Student: The starting design is an antibody Fv against an IrrE N-terminal-like domain-containing protein from Erysipelotrichaceae.

Target sequence: MKLPKKLYICGIKFEIVEKPVICKGDTGLTRGLVNFLNDTIEIDSELSDDRKVQVLIHECLHAIFDLSGNTEICTDEKAVQSIATAVYCTLKENNLLSFL

Starting heavy chain (HC) and light chain (LC): VH: QVQLQQPGADLVRPGVSVKLSCKASGYTFTDHIMNWVKQRPGQGLEWIGMILPSLEVARLSQKFKDKATLTVDKSSSTAYMQLSSPTSEDSAVYYCAREHKKHSAFEYWGQGTLVTVSA VL: DIVLTQSPASLTVSLGQRATISCRASKSLANYLHNDLEWYQQKPGQPPKLLIYRATNLQSGIPARFSGSGSRTDFTLTINPVEADDVATYYCQQDLDYPETFGGGTKLEIK

A model of the two together, with the target as the first chain:
């Protein structure tokens, strides 16, 4: 399954970009990043296809929470990750992407 | 005042790599994706690929994966496309085109560089 | 890859009449509230010029006699009335997915 070229989130176009190393922040390791300066979502190109989709959902949630004004949730990485995992499983187990 | 300046022509010997330039002015270079388009004489338009200057990430169509390399120089607001090992099939006009940030259409085009690969 | 099929390949109309150009996509170009389909005009020796974006939106500076319609897989560029300045080749383009692709072009001529 290949990633989409772009996504519209709350009316903003985000370009989906795959690259080998996304970010070397304080922890030095990240697999995805939503970048509001460039309106991009960066995904680690070395991930498996399934993991790329999971990371994309995770970054979409960051964008959704930030753009909707839910900044406290947006900064709670554990909550975002757990919601992203649940969304991925729900979509995958029910084949919901095929209806869209 | 958005302008994309390309050289009008480039005569190229077979097998000698050539690097085409597209100098942008009149806008913030890193805010927009730059696309490259090929047009052989009398033929239609063919998308080569894109580069996002802010991240220096490029995407090429499969046909051009081993033929073209896209780069930028942010300090001079210039996009480049390098053609490796040119053959007569690479003789064409090559356009750079700036993508609109929101709707993605190619709003601004360079005048194109006519590349002629001599036999 | 998304294939765009334009018809006709060439079209001859009289001044003042309507020209209709078709573009059919091998996959739906619908993306939420719009369709990711553009129309360009190209005159000999010139780069393409954007006419219509997102299937129906007239680009700034383009005369209102150009219009785009259609959705999903079937799209139409309409020129009404056709003027002498409209002699050109017209291309559709999709930007829904990589690789981006163009239609084969439609050459418009005037009787």
């Amino acid at each position: 399954m290949k990633l989409p070229k772009k996504l519209y989130i709350c009316g903003i176009k985000f370009e989906i970009v795959e690259k080998p190393v996304i970010c070397k922040g304080d922890t030095g390791l990240t697999r995805g990043l939503v970048n509001f300066l460039n309106d991009t979502i960066e995904i680690d190109s070395e991930l498996s296809d399934d993991r790329k989709v999971q990371v994309l959902i995770h970054e979409c949630l960051h964008a959704i929470f930030d753009l909707s004004g839910n900044t406290e949730i947006c900064t709670d990485e554990k909550a975002v990750q757990s919601i992203a995992t649940a969304v991925y499983c729900t979509l995958k187990e029910n084949n919901l992407l095929s209806f869209l | 005042q958005v302008q994309l300046q390309q050289p009008g022509a480039d005569l190229v010997r077979p097998g000698v790599s050539v690097k085409l330039s597209c100098k942008a002015s009149g806008y913030t270079f890193t805010d927009h994706i730059m696309n490259w388009v090929k047009q052989r004489p009398g033929q239609g338009l063919e998308w080569i690929g894109m580069i996002l200057p802010s991240l220096e990430v490029a995407r090429l169509s499969q046909k051009f994966k081993d033929k073209a390399t896209l780069t930028v120089d942010k300090s001079s607001s210039t996009a480049y496309m390098q053609l490796s090992s040119p053959t007569s099939e690479d003789s064409a006009v090559y356009y750079c085109a700036r993508e609109h940030k929101k709707h993605s259409a190619f709003e601004y085009w360079g005048q194109g560089t006519l590349v002629t690969v001599s036999a | 890859d998304i294939v765009l099929t334009q018809s006709p390949a060439s079209l001859t109309v009289s001044l003042g009449q309507r020209a209709t150009i078709s573009c059919r996509a091998s996959k739906s170009l619908a993306n939420y509230l719009h369709n990711d389909l553009e129309w360009y005009q190209q005159k000999p020796g010139q780069p393409p010029k954007l006419l219509i974006y997102r299937a129906t939106n007239l680009q700034s500076g383009i005369p209102a006699r150009f219009s785009g319609s259609g959705s999903r897989t079937d799209f139409t560029l309409t020129i009404n009335p056709v003027e002498a300045d409209d002699v050109a080749t017209y291309y559709c383009q999709q930007d829904l997915d990589y690789p981006e692709t163009f239609g084969g072009g439609t050459k418009l001529e005037i009787k």

How does it sit?

Tutor: These structures and outcomes come from a prediction model, so real binding may differ. Numbering is sequential along each chain. HC CDR-H2 lies against target Val17, Lys19, Asn38, Thr40 and Glu42, while CDR-H3 meets target Lys13. The LC covers target Tyr8 and forms salt bridges with target Lys5 and Lys6.

Student: HC Leu52 grazes target Val17 and Thr40, and LC Asp36 pairs with target Lys6. What do HC L52N and LC D36K do together?

Tutor: The variant is predicted to bind much more weakly, with no reliable pose. Placing lysine opposite lysine probably causes repulsion, though the polar Asn52 may share the blame.

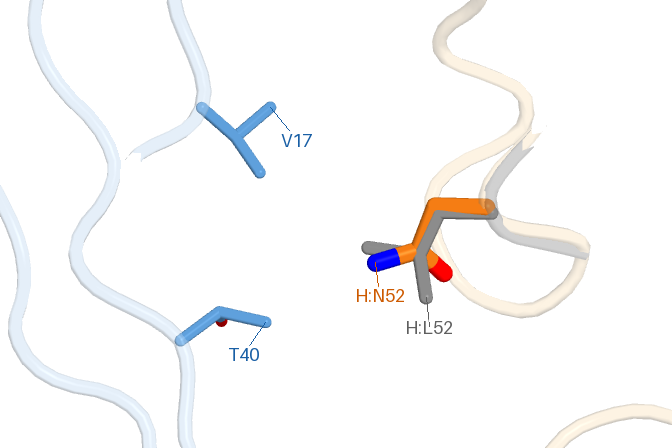
HC L52N overlaid on the starting pose near target Val17 and Thr40, with the old side chain gray, the new orange and target residues blue. Dashes in these pictures mark polar contacts in a single prediction; a bond that most other predictions lack is treated as absent in the text.

Student: What about HC S54Y, HC K101Q and LC Y98F? Ser54 hydrogen-bonds to target Asn38, Lys101 makes a backbone hydrogen bond with target Lys13, and Tyr98 contacts target Lys2 and Lys5.

Tutor: This is a far poorer predicted binder. The model cannot place it confidently, so no contacts explain the loss.

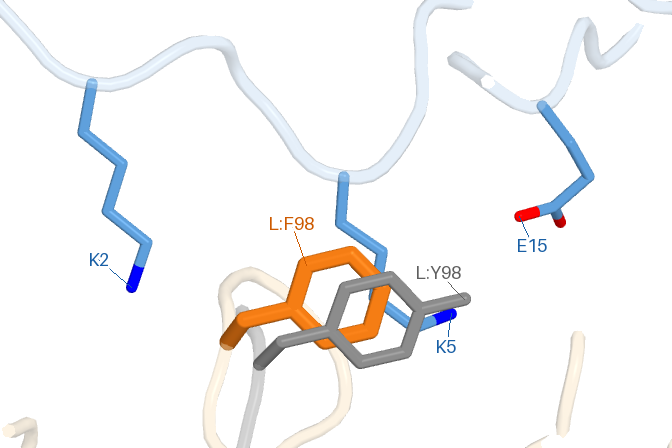
LC Y98F with target Lys2, Lys5 and Glu15.

Student: HC Val57 rests against target Val17 and Lys19. How does V57W fare?

Tutor: It is expected to enhance affinity and becomes the best design so far. Tryptophan stays against Val17 and hydrogen-bonds to the backbone of target Glu18, while HC Leu55 also reaches Val17. The indole may help by offering both a nonpolar face and a hydrogen-bond donor.

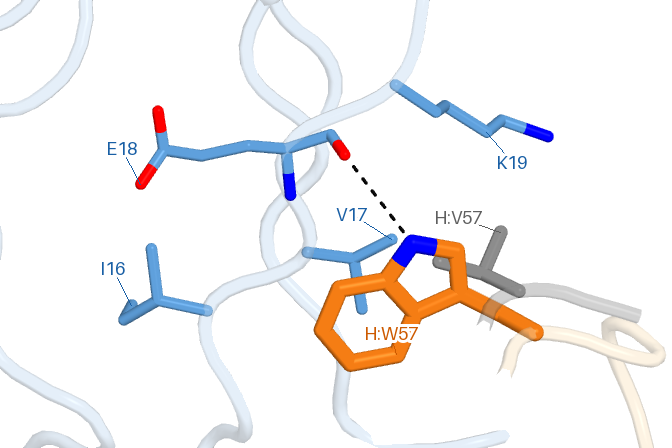
HC V57W beside target Ile16, Val17, Glu18 and Lys19.

Student: Suppose we add HC L52A, HC S54D and LC D95S. Leu52 and Ser54 sit as before, while Asp95 has backbone hydrogen bonds with target Lys5 and Lys6 and a salt bridge to Lys6.

Tutor: Predicted binding is much weaker, and no dependable pose emerges. Serine cannot make that salt bridge, which is one possible cause.

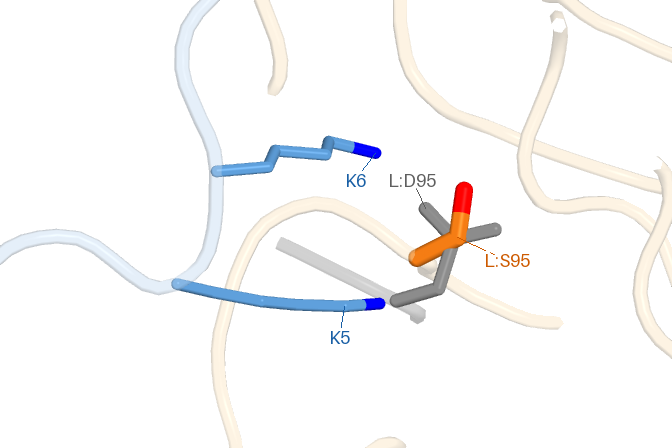
LC D95S with target Lys5 and Lys6.

Student: And LC D95S with HC L52T, replacing the same Lys6 partner and the leucine near target Val17?

Tutor: That too is expected to be a much weaker binder, without a trustworthy pose. Both variants remove Asp95's charge and shrink residue 52, so either could be responsible.

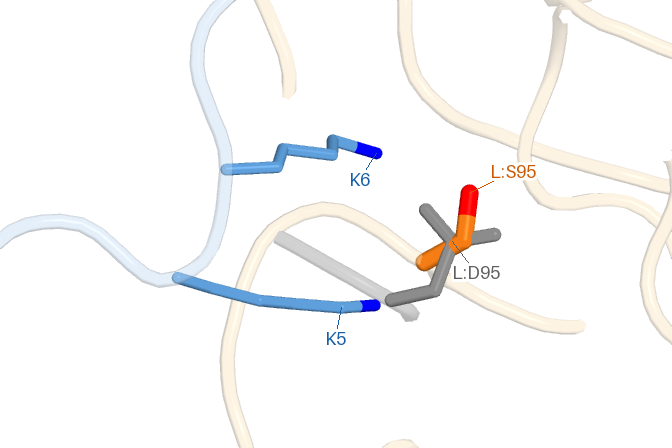
LC D95S beside target Lys5 and Lys6.

Student: What of HC L52M and HC K102E? Leu52 makes only light contact, and Lys102 has a backbone hydrogen bond with target Tyr8.

Tutor: The pair is predicted to bind more tightly, and both mutations carry forward. Met52 settles against target Glu15, Val17 and Thr40, and Glu102 makes a backbone hydrogen bond with target Lys13. LC Tyr32 and His34 gain contacts with Tyr8, although the HC Ser54 hydrogen bond to Asn38 and the HC Glu99 salt bridge to Lys13 disappear. Flexible methionine may fill the space better, and glutamate may suit the lysine-rich surface, but their contributions are inseparable.

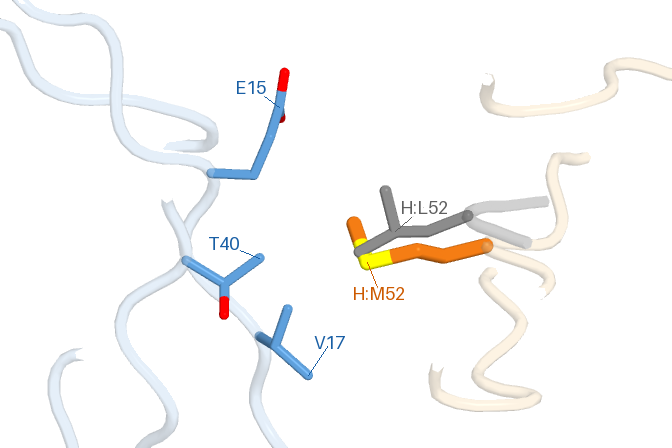
HC L52M with target Glu15, Val17 and Thr40.

Student: What happens with LC D36S alone, at the salt bridge to target Lys6?

Tutor: It is expected to reduce affinity. Serine hardly reaches Lys6, and added contact between LC Glu100 and target Lys5 does not compensate. The negative charge here appears to matter.

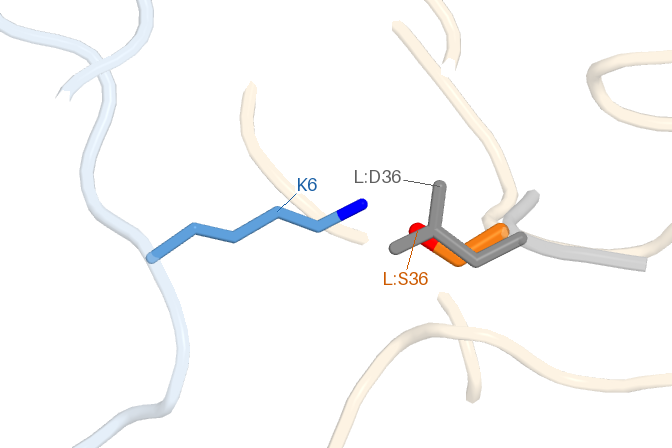
LC D36S beside target Lys6.

Student: Consider HC L55F, LC D95E and LC E100D. Leu55 lies against target Val17, Asp95 holds target Lys5 and Lys6, and Glu100 pairs with Lys5.

Tutor: The result is a much poorer predicted binder. Phe55 contacts target Asn38, Thr40 and Glu42 instead, and HC Met52 loses Thr40. Glu95 switches its salt bridge from Lys6 to Lys5, which Asp100 also binds. Side-chain fit may therefore matter even when charge is preserved.

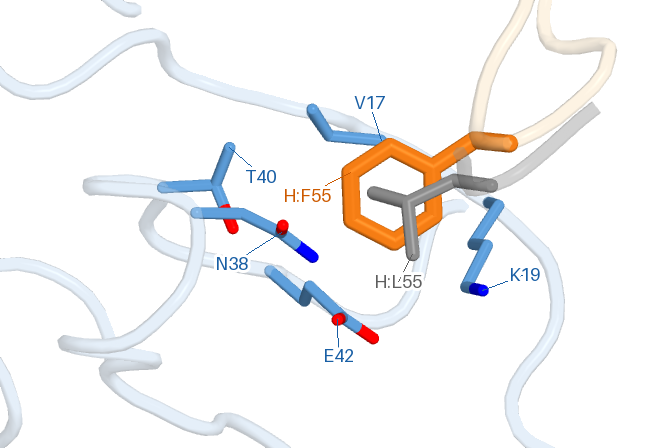
HC L55F with target Val17, Lys19, Asn38, Thr40 and Glu42.

Student: How about HC S104N, HC E107D and LC N31I? Ser104 hydrogen-bonds to target Lys13, Glu107 has no lasting target contact, and Asn31 touches target Tyr8.

Tutor: This is expected to be a stronger binder, and all three mutations join the best design so far. Asn104 hydrogen-bonds to target Lys6, Lys13 and Glu15, since an amide can both donate and accept. Ile31 lies against Lys6 and Tyr8, while Asp107 stays out of contact. The added bonds and nonpolar contact plausibly help, but no single mutation can take the credit.

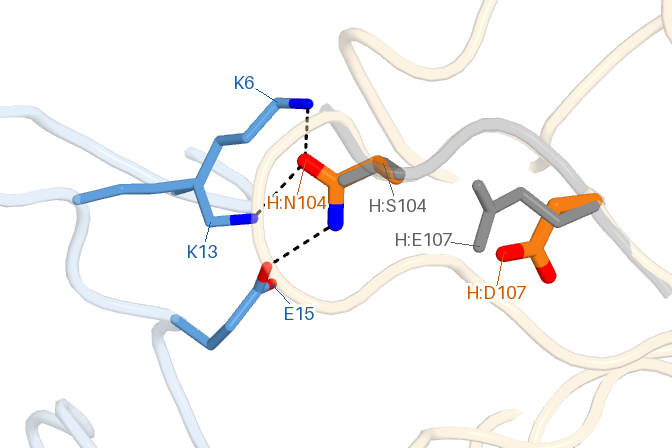
HC S104N and E107D with target Lys6, Lys13 and Glu15.

Student: HC Trp57 contacts target Val17 and the Glu18 backbone. What if W57V reverses that mutation now?

Tutor: Predicted affinity is about the same, and Trp57 stays. Valine returns to target Val17 and Lys19. Perhaps the contacts added since make tryptophan less important.

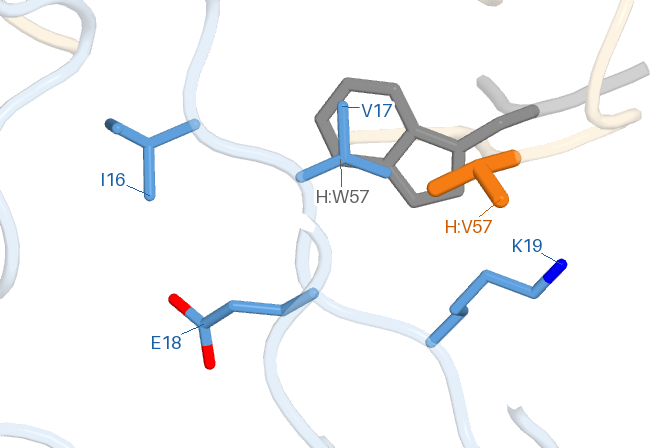
HC W57V beside target Ile16, Val17, Glu18 and Lys19.

Student: And HC N104S with LC Y32F and LC R54Y? Asn104 bonds to target Lys6, Lys13 and Glu15, Tyr32 covers target Tyr8 and Gly11, and Arg54 hydrogen-bonds to Tyr8.

Tutor: Binding is expected to change little, so none is kept. Ser104 retains only Lys13, Phe32 preserves the ring contacts, and Tyr54 just brushes Tyr8. The lost hydrogen bonds seem dispensable in this combination.

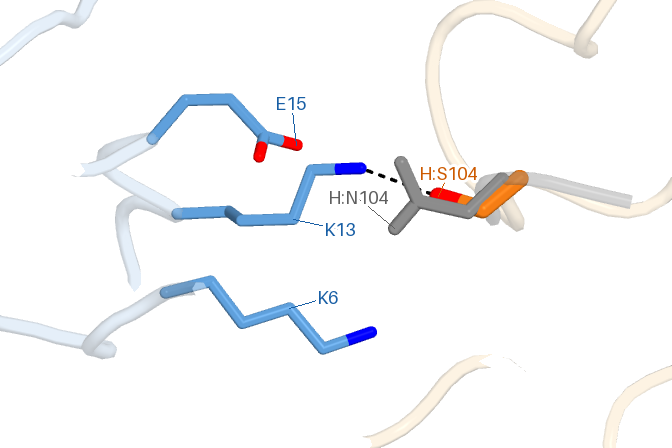
HC N104S with target Lys6, Lys13 and Glu15.

Student: HC His103 only skims target Lys13. What does H103D do?

Tutor: It is a comparable predicted binder, and histidine remains. Aspartate finds no steady target contact, so the added charge apparently goes unused.

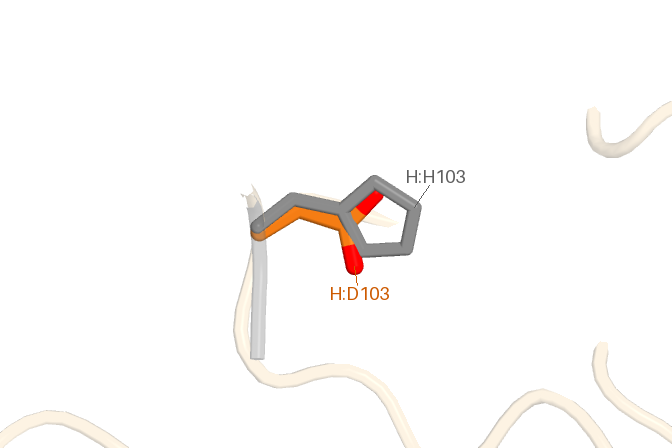
HC H103D, with no target residue close enough to draw.

Student: What about LC D97E, where aspartate lightly touches target Leu3, Pro4 and Lys5?

Tutor: The prediction is essentially unchanged, and Asp97 stays. Glutamate only grazes Lys5, suggesting that either acid fits this peripheral position.

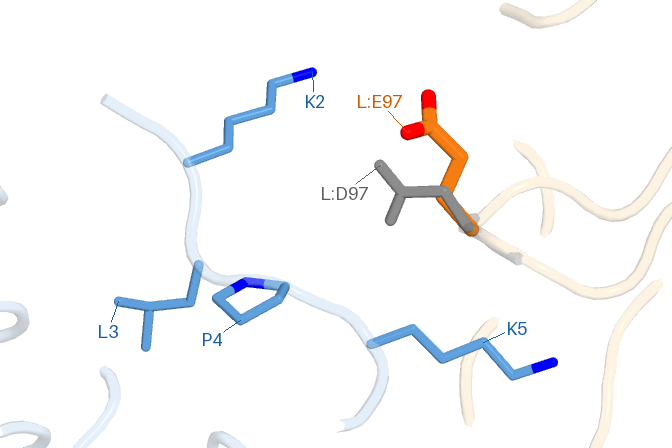
LC D97E near target Lys2, Leu3, Pro4 and Lys5.

Student: Suppose we combine HC W57V, HC N104S and LC D97E, replacing the tryptophan at target Val17 and Glu18, the asparagine at target Lys6, Lys13 and Glu15, and that peripheral aspartate.

Tutor: Together they are predicted to bind more weakly. Val57 touches Val17 and Lys19, Ser104 bonds only to Lys13, Glu97 skims Lys5, and HC Leu55 gains target Glu42. Hydrogen-bond losses that were tolerated separately may add up.

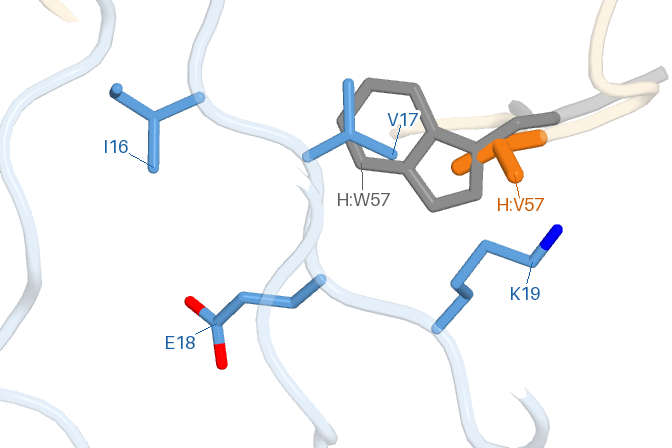
HC W57V with target Ile16, Val17, Glu18 and Lys19.

Student: LC Leu96 grazes target Lys5 and Lys6, and LC Tyr98 lies against Lys5. How do L96W and Y98D fare?

Tutor: They are expected to reduce affinity. Trp96 still makes little contact. Asp98 gains a salt bridge to Lys5 and a backbone hydrogen bond with target Lys2, which LC Asp97 now pairs with. However, LC Asp95 loses its salt bridge to Lys6, and HC Arg59 loses one to target Glu18 while approaching the like-charged Lys5. Those losses probably outweigh the gains.

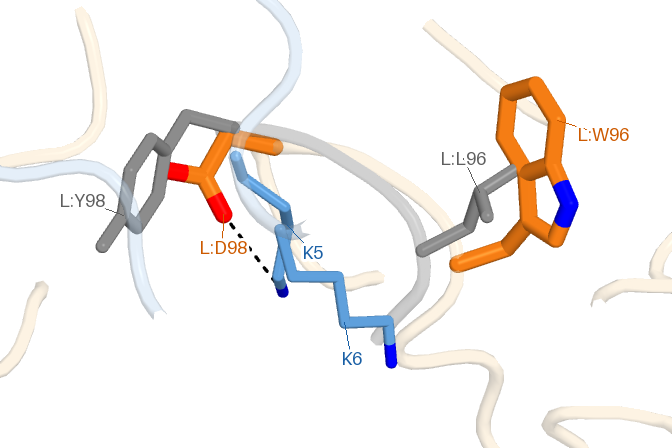
LC Y98D and L96W with target Lys5 and Lys6.

Student: Which design is best overall?

Tutor: The one with HC L52M, V57W, K102E, S104N and E107D, plus LC N31I. It is predicted to bind much more tightly than the start, with moderate confidence in its interface.

Its sequence: VH: QVQLQQPGADLVRPGVSVKLSCKASGYTFTDHIMNWVKQRPGQGLEWIGMIMPSLEWARLSQKFKDKATLTVDKSSSTAYMQLSSPTSEDSAVYYCAREHKEHNAFDYWGQGTLVTVSA VL: DIVLTQSPASLTVSLGQRATISCRASKSLAIYLHNDLEWYQQKPGQPPKLLIYRATNLQSGIPARFSGSGSRTDFTLTINPVEADDVATYYCQQDLDYPETFGGGTKLEIK

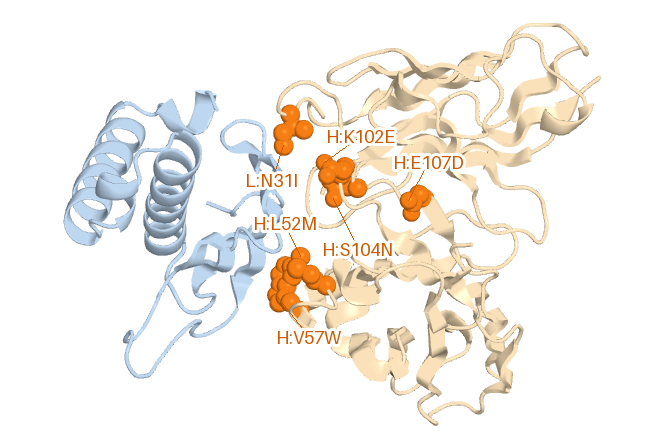
The final complex, with the target pale blue, the binder pale orange and mutated side chains as orange spheres.

Student: What does this target want from a binder?

Tutor: The predictions favor acids placed precisely against its lysines: LC Asp36 and Asp95 at target Lys6, and LC Glu100 at target Lys5. Asp36 has the clearest individual support. They also favor nonpolar and aromatic side chains, with HC Met52, Leu55 and Trp57 around target Val17, and LC Ile31, Tyr32 and His34 around target Tyr8. HC Asn104 supplies an amide between target Lys6, Lys13 and Glu15, while HC residues 101 and 102 make backbone bonds with Lys13.

Avoid disturbing the salt bridges to Lys6, giving up Trp57 and Asn104 together, or adding acids merely for their charge. Small or polar residues at HC 52 also look unpromising, though they only appear alongside other mutations.